# Reshaping a minibinder against a Haloferax manganese transport regulator

The target, a manganese transport regulator from Haloferax or possibly one domain of it: MEDAVVGIYRLQETTGERVSTSELAAELDVEPPSVSSIFSRLTDRGLIDREPHRPVALTESGREVALRLVRNHRLLETFLVECLGYGWGEVHDECDRLEHHVSRRFTTSLESFLSNPKADPHGDPIPDANLDVPTEREMVHLDTVDEDTTVTIQRILAGDRETLEYLASRGLEPGDTITVEERTPIGLLVVSTATGQPRLPTETARQIICSSK

The starting minibinder, 68 residues long: MSRKERIFSEFARIVARVYLGDLDDGDVTEESFEEAFRKGLRFPVFRKYYEKYPEIFREAFRRYVFGQ

This is the structural model for those sequences.
Amino acid sequence: MEDAVVGIYRLQETTGERVSTSELAAELDVEPPSVSSIFSRLTDRGLIDREPHRPVALTESGREVALRLVRNHRLLETFLVECLGYGWGEVHDECDRLEHHVSRRFTTSLESFLSNPKADPHGDPIPDANLDVPTEREMVHLDTVDEDTTVTIQRILAGDRETLEYLASRGLEPGDTITVEERTPIGLLVVSTATGQPRLPTETARQIICSSK
Amino acid sequence: MSRKERIFSEFARIVARVYLGDLDDGDVTEESFEEAFRKGLRFPVFRKYYEKYPEIFREAFRRYVFGQ
Repeated sequence: MEDAVVGIYRLQETTGERVSTSELAAELDVEPPSVSSIFSRLTDRGLIDREPHRPVALTESGREVALRLVRNHRLLETFLVECLGYGWGEVHDECDRLEHHVSRRFTTSLESFLSNPKADPHGDPIPDANLDVPTEREMVHLDTVDEDTTVTIQRILAGDRETLEYLASRGLEPGDTITVEERTPIGLLVVSTATGQPRLPTETARQIICSSK
Repeated sequence: MSRKERIFSEFARIVARVYLGDLDDGDVTEESFEEAFRKGLRFPVFRKYYEKYPEIFREAFRRYVFGQ
């Protein structure tokens, strides 16, 4: 139930669009009939806005539920990475398990202890105590950045451990400044980092969110 | 208790609850505590936490197991 609400939130955060049965099924790694049952239960609780055979969106109540869990998750990730020595590529699954078991009181104390972080180790914005999400400005996907353009990595959308660990090993983390050197005709993006010149498939570059500054 | 110790103690209790569940509702002994603690160390979060903050983690886990 809660995982579905968060899944819908994440999909809408990425696309800005309503969420189909097939998109949520893929996000949750479940079969489409399971999603139809989930949508019915979420509708009965007033958490999604649904019309038959059409994509859904979170209601304001659904957004509040999602944001509370997202806040828990992203604060926990920050804590595990900064204080317990987790690598940013290994932390996501641990926080998925823990996010359901933290109180508002603990989360508020944790936020203060961490000095009120605005983003987690992946660059994902952390909702504050009022569930307001920091505004992102002038963000583009790395695969759309022109050659000879320097950008700063702000967020990594890829969630899998292997991809995240590879990117970190190549100097491609939130906060890193990189320059696009070449866009090859065979679908590779060549970038210069502080430590080298990695080559990224276009598909991978699409998962990296950057700003011009 | 410092702010750091409070945060870490509460987190240790959360981790214990999530990964070990209810330990029992009967009498807890030092032997059963050590067994539960050993089982917990199979999980990465327990090991990383114990390695970084052994005294804080162990004391918080003891309080959770003995119902304090």

The site is mostly helical. It combines the target's hydrophobic L76, F79, L80, C83, L84, L98, F106 and F113 with charged E94, R97 and R105 and loop residues such as Y86 and H101. The binder meets it mainly through helices 1 and 3. Below, residues numbered 76 or higher are the target's, and the rest are the binder's.

All the structures and binding outcomes here come from computation, and none is measured. Each mutant is made from, and compared with, the best design so far, called the incumbent.

## F8V+I14W+K48L

How would you rate F8V+I14W+K48L as a change to binding?

Prediction: Very harmful, most likely. In the starting binder, F8 lies against the target's F79, C83 and F113, I14 meets H101, V102 and F106, and K48 forms a salt bridge with E90. The mutant cannot be placed reliably on the target, so the damage cannot be traced to any one mutation.

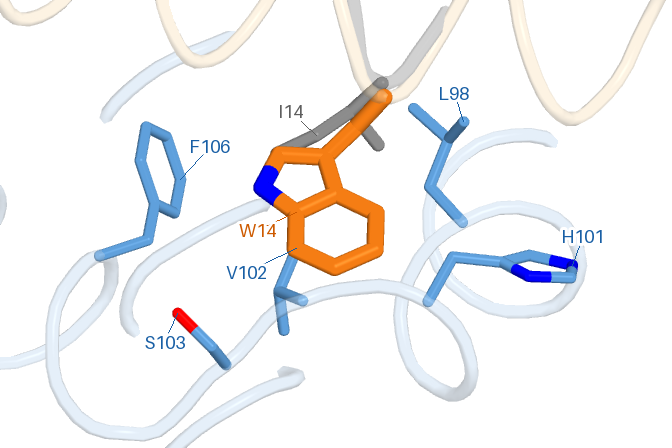
I14W, with the old side chain gray, the new one orange, and the target's L98, H101, V102, S103 and F106 blue. Only one of the repeated predictions is pictured each time, with dashes for its possible hydrogen bonds; the description keeps to bonds found in a majority of the models.

## K4Q+F11A+Y19W

Does K4Q+F11A+Y19W compromise recognition of the target?

Prediction: Yes, severely. Beforehand, the binder's K4 touches F113, Y19 hydrogen-bonds to E94, and F11 nestles among F79, L80, L84, L98 and F106. No dependable bound arrangement emerges afterward. Alanine plausibly leaves that hydrophobic patch unfilled, but the other mutations may contribute.

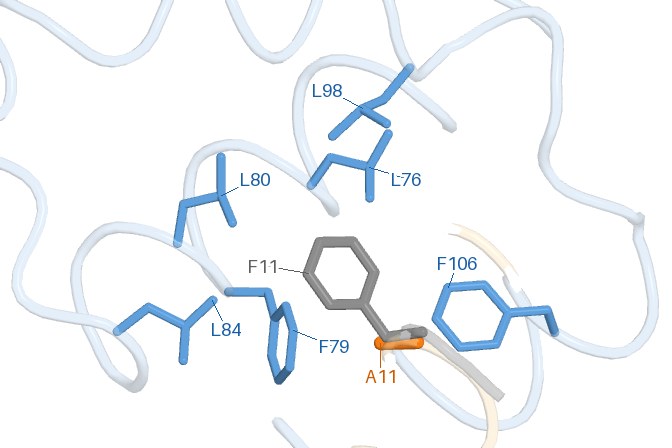
F11A, overlaid on the earlier design's pose, among the target's L76, F79, L80, L84, L98 and F106.

## R42S+V45I+F46L

Would R42S+V45I+F46L tighten or loosen the grip on the target?

Prediction: Tighten it. On binder helix 3, I45 keeps valine's backbone hydrogen bond to Y86 and its contact with E94, while the larger side chain also rests against L80 and Y86. Positions 42 and 46 make no lasting target contact before or after. V45I is thus the likeliest contributor, though this mutant does not isolate it. All three mutations pass into the new incumbent.

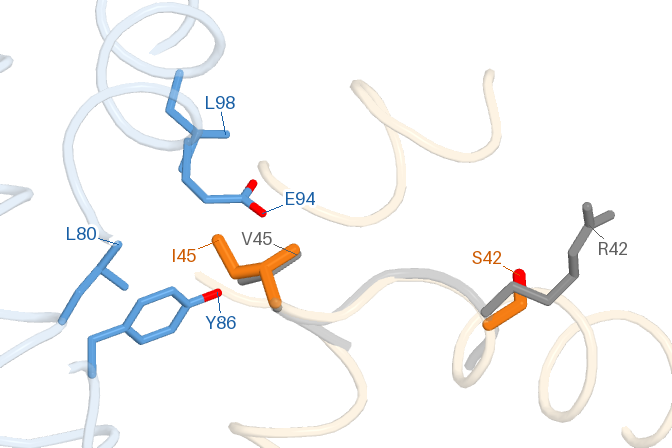
V45I and R42S, shown with the target's L80, Y86, E94 and L98.

## F11M

How does F11M rate as a modification to binding?

Prediction: Very harmful, most likely. On binder helix 1, methionine keeps F79 and F106 and reaches L76, but gives up L80, L84 and L98. The K48 salt bridge to E90 also goes. A flexible chain probably fills this hydrophobic space less well than a broad, rigid ring.

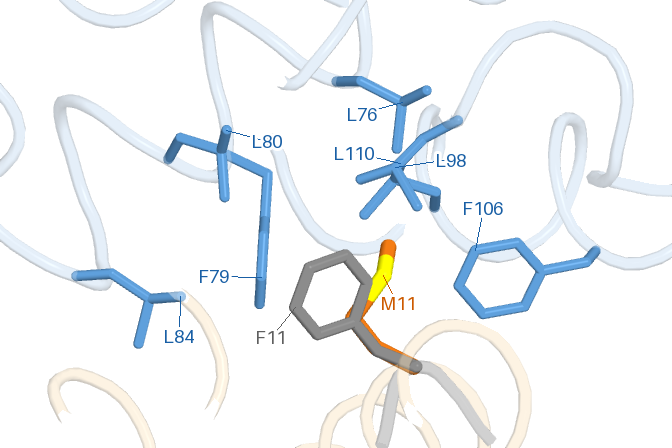
F11M among the target's L76, F79, L80, L84, L98, F106 and L110.

## I45Y

Does I45Y compromise recognition of the target?

Prediction: Yes, badly. Tyrosine only grazes the target's Y86, E94 and R97, losing isoleucine's L80 contact and the backbone hydrogen bond to Y86. The ring seems too bulky to settle where isoleucine sits.

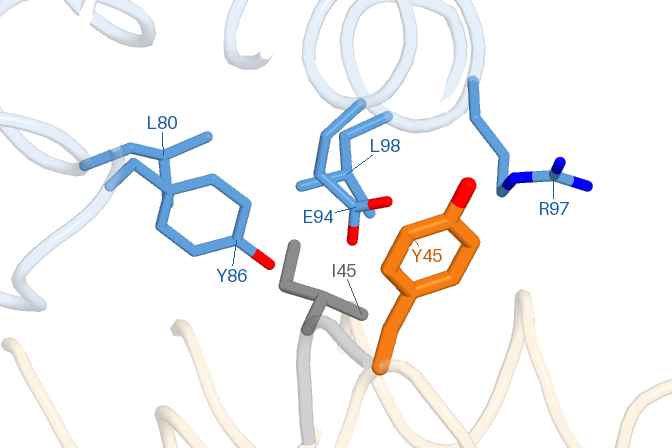
I45Y beside the target's L80, Y86, E94, R97 and L98.

## I45V

Would I45V tighten or loosen the binder's hold?

Prediction: Loosen it. Valine still meets the target's Y86 and E94, but lacks the L80 contact and, here, the backbone hydrogen bond. Because S42 and L46 remain, this reversal isolates position 45 and supports a predicted benefit from isoleucine, probably through the reach of its extra carbon. I45 stays.

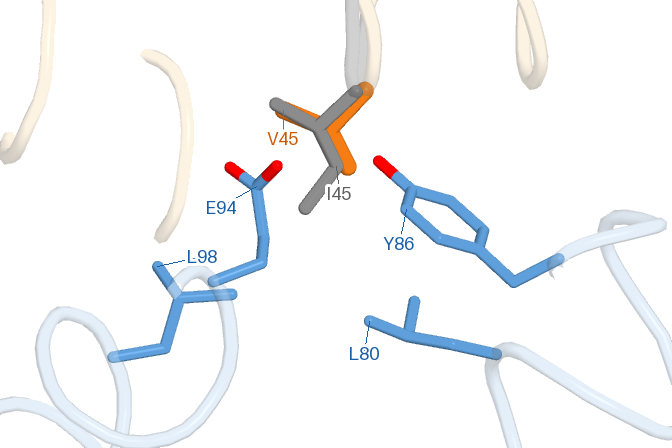
I45V beside the target's L80, Y86, E94 and L98.

## F8V+R17Y+I45D

How would you rate the effect of F8V+R17Y+I45D on binding?

Prediction: Very harmful, most likely. The binder's V8 keeps F79 but loses C83 and F113, and Y17 merely brushes H101. D45 gains a salt bridge with R97, yet abandons L80 and brings its negative charge close to E94. Repulsion and lost hydrophobic contact may together outweigh the new charge pair.

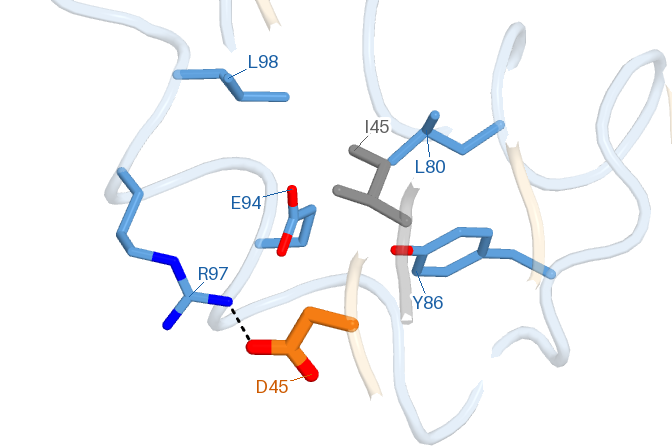
I45D with the target's L80, Y86, E94, R97 and L98.

## E10L+F11R+Y49K

Does E10L+F11R+Y49K compromise recognition?

Prediction: Yes, severely. In the incumbent, E10 leans on the target's F106, F11 occupies the hydrophobic patch, and Y49 covers L84. The mutant yields no trustworthy complex. Burying arginine's charge at position 11 would probably be costly, but its share cannot be separated from the others.

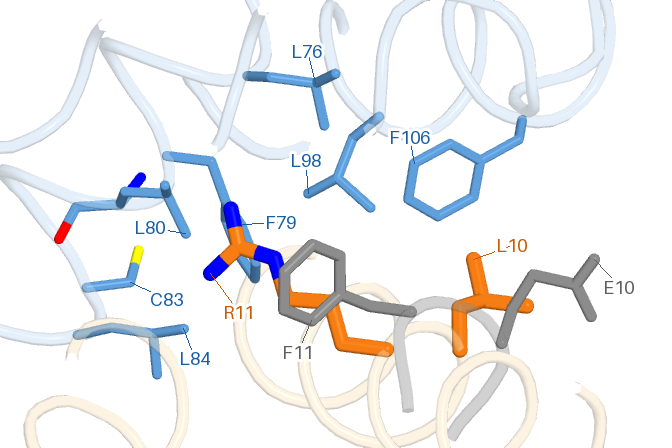
F11R and E10L, overlaid on the earlier design's pose, with the target's L76, F79, L80, C83, L84, L98 and F106.

## I7L+F11M+P44G

Would I7L+F11M+P44G tighten or loosen the grip?

Prediction: Loosen it greatly. The binder's L7 adds F106 to isoleucine's contacts, and G44, like proline, only skims Y86. M11 again trades L80, L84 and L98 for L76, while Y19 loses its hydrogen bond to E94. F11M is a likely culprit, given its predicted harm alone.

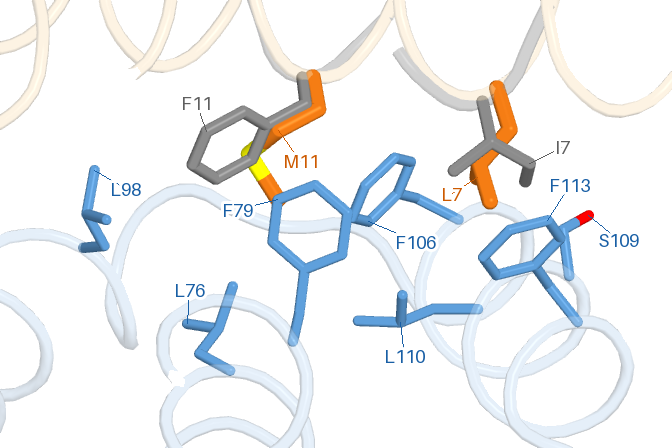
F11M and I7L with the target's L76, F79, L98, F106, S109, L110 and F113.

## F8L+R17H+Y53Q

How does F8L+R17H+Y53Q rate as a change to binding?

Prediction: Very harmful, most likely. Of its position's former partners, the binder's L8 retains only F79, and H17 hardly reaches H101. In a binder loop, Q53 loses both tyrosine's contact with L84 and its hydrogen bond to the C83 backbone. These simultaneous changes leave the cause open.

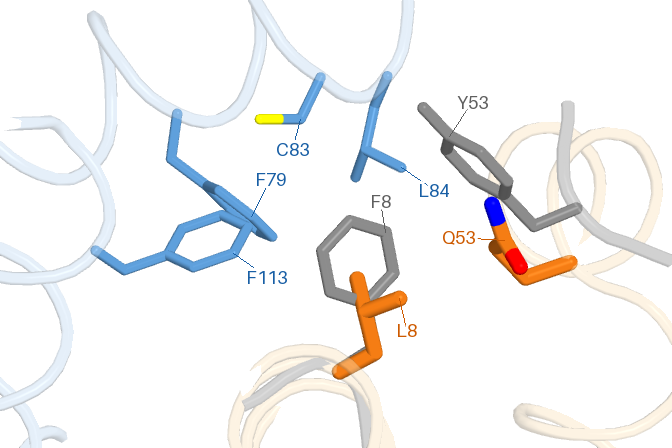
F8L and Y53Q with the target's F79, C83, L84 and F113.

## K4V

Does K4V compromise recognition of the target?

Prediction: Yes, badly. Valine touches the target's F113 as lysine does, although the binder's Y53 loses its hydrogen bond to the C83 backbone. The contacts do not readily explain so large a drop. Valine's lower tendency to form helices may unsettle the start of helix 1.

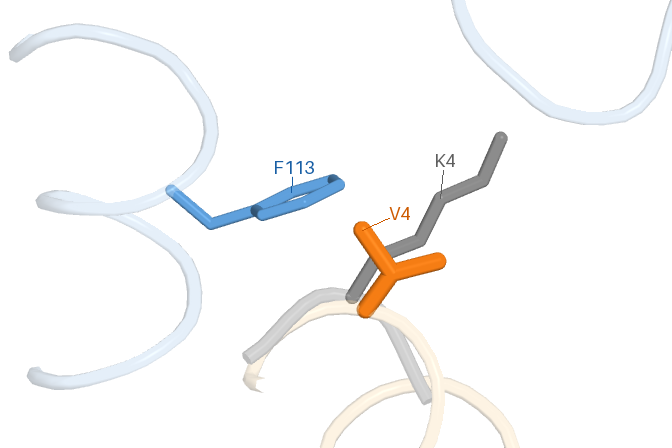
K4V next to the target's F113.

## Y19R

Would Y19R tighten or loosen the hold on the target?

Prediction: Loosen it greatly. Tyrosine hydrogen-bonds to the target's E94 and lies along R97. Arginine makes a salt bridge with E94 but also stays against R97, placing like charges together. With opposite target charges so close, a neutral hydrogen-bond donor may suit this spot better.

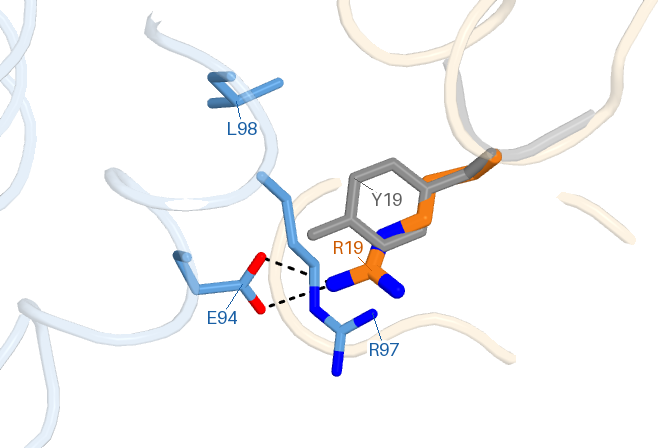
Y19R beside the target's E94, R97 and L98.

## F8L

How would you rate F8L alone as a modification to binding?

Prediction: Beneficial, most likely. Leucine keeps the target's F79 and F113 and releases C83. Elsewhere on helix 1, E10 gains a salt bridge with R105, F11 reaches L76 and Y19 reaches L98, while R3 leaves S112 and I7 leaves L110. Leucine may let the whole helix seat better.

F8L joins the incumbent. The predicted harm of F8L+R17H+Y53Q therefore probably comes from its other mutations or from the combination.

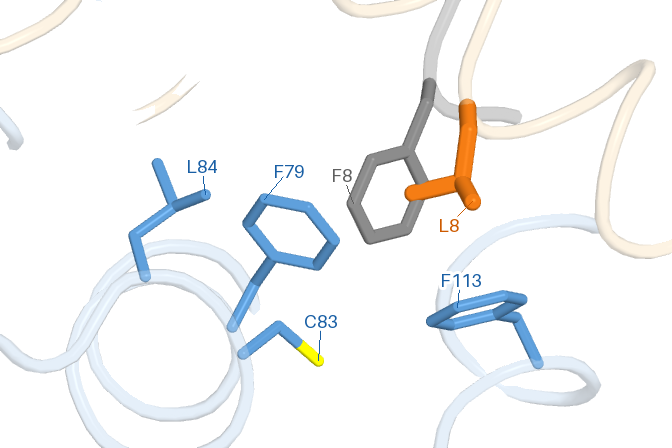
F8L with the target's F79, C83, L84 and F113.

## L8Y

Does L8Y compromise recognition?

Prediction: Yes, severely. Tyrosine meets the same target residues, F79 and F113, but E10 loses R105, F11 loses L76 and V18 loses R97. New contacts from the binder's R3 and I7 apparently do not compensate. Restoring a ring may undo the seating that leucine allows.

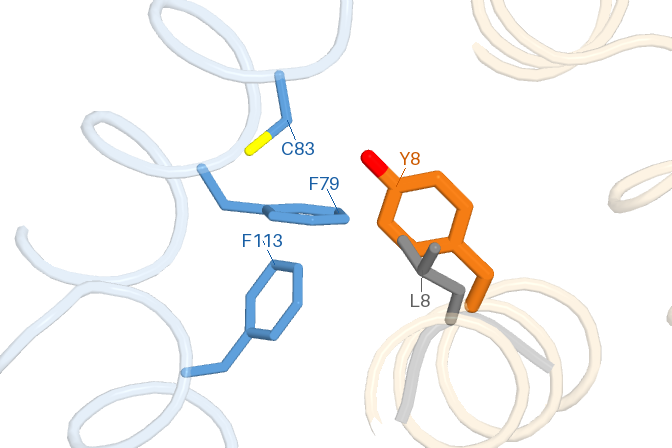
L8Y beside the target's F79, C83 and F113.

## L8M

Would L8M tighten or loosen the grip on the target?

Prediction: Loosen it greatly. Methionine holds the target's F79 but not F113. The E10 salt bridge disappears, as do the contacts of F11 with L76 and Y19 with L98, despite gains at L84 and V102. Position 8 seems to depend on leucine's shape as well as its hydrophobicity.

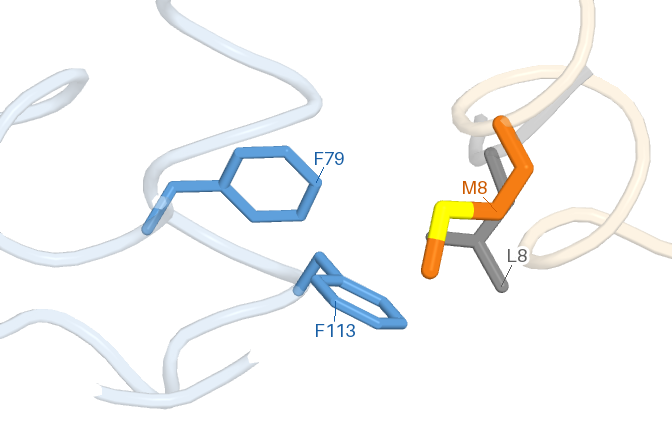
L8M beside the target's F79 and F113.

## I7T+L8E+Y19F

How does I7T+L8E+Y19F rate as a change to binding?

Prediction: Very harmful, most likely. The incumbent's I7 and L8 both lie against F113, and Y19 donates a hydrogen bond to E94. The mutations make the first two polar or charged and strip the third of its hydroxyl. Any could matter, but the modelled placement is too uncertain to show new contacts.

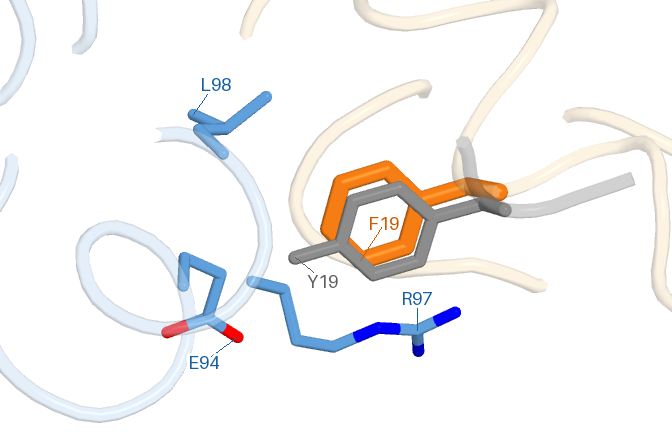
Y19F with the target's E94, R97 and L98.

## I7M+L8I+E10T

Does I7M+L8I+E10T compromise recognition of the target?

Prediction: Yes, badly. The binder's M7 adds F79, F106 and L110 to its partners, but I8 only grazes F79 and L84, and T10 keeps F106 without the R105 salt bridge. Broader contact at position 7 apparently cannot offset the losses, though no mutation is isolated.

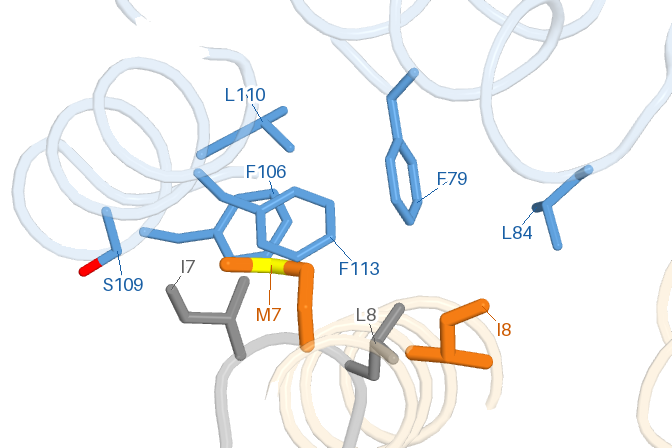
I7M and L8I with the target's F79, L84, F106, S109, L110 and F113.

## What this target wants from a binder

The best design overall carries F8L+R42S+V45I+F46L. It is predicted to bind far better than the start, with a confidently modelled interface.

Its sequence: MSRKERILSEFARIVARVYLGDLDDGDVTEESFEEAFRKGLSFPILRKYYEKYPEIFREAFRRYVFGQ

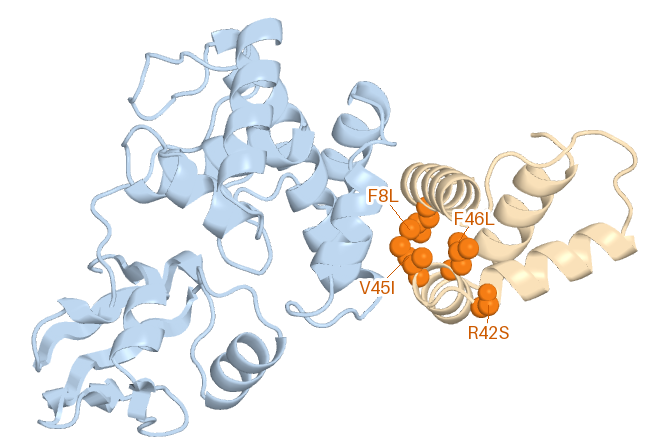
The final complex, with the target pale blue, the binder pale orange, and the side chains changed by F8L+R42S+V45I+F46L as orange spheres.

On binder helix 1, the predictions favor a closely fitted hydrophobic face: leucine at position 8 against the target's F79 and F113, and phenylalanine at 11 against L76, F79 and F106. I7, I14 and V18 extend this face, though none is tested alone. Around it, the predictions favor lysine over valine at 4 and tyrosine over arginine at 19, where the hydroxyl bonds to E94. The salt bridge from E10 to R105 may also help.

On binder helix 3, they favor isoleucine at 45, touching L80, Y86 and E94 and holding a backbone hydrogen bond to Y86. Y49 and the loop residue Y53 cover the target's L84.

The predictions argue against aromatic rings or methionine at 8, methionine at 11, and either valine or tyrosine at 45. They also caution against placing a charge beside a like charge on the target, even to gain a salt bridge. Charges within the hydrophobic face look unfavorable too, although that evidence comes only from combined mutations.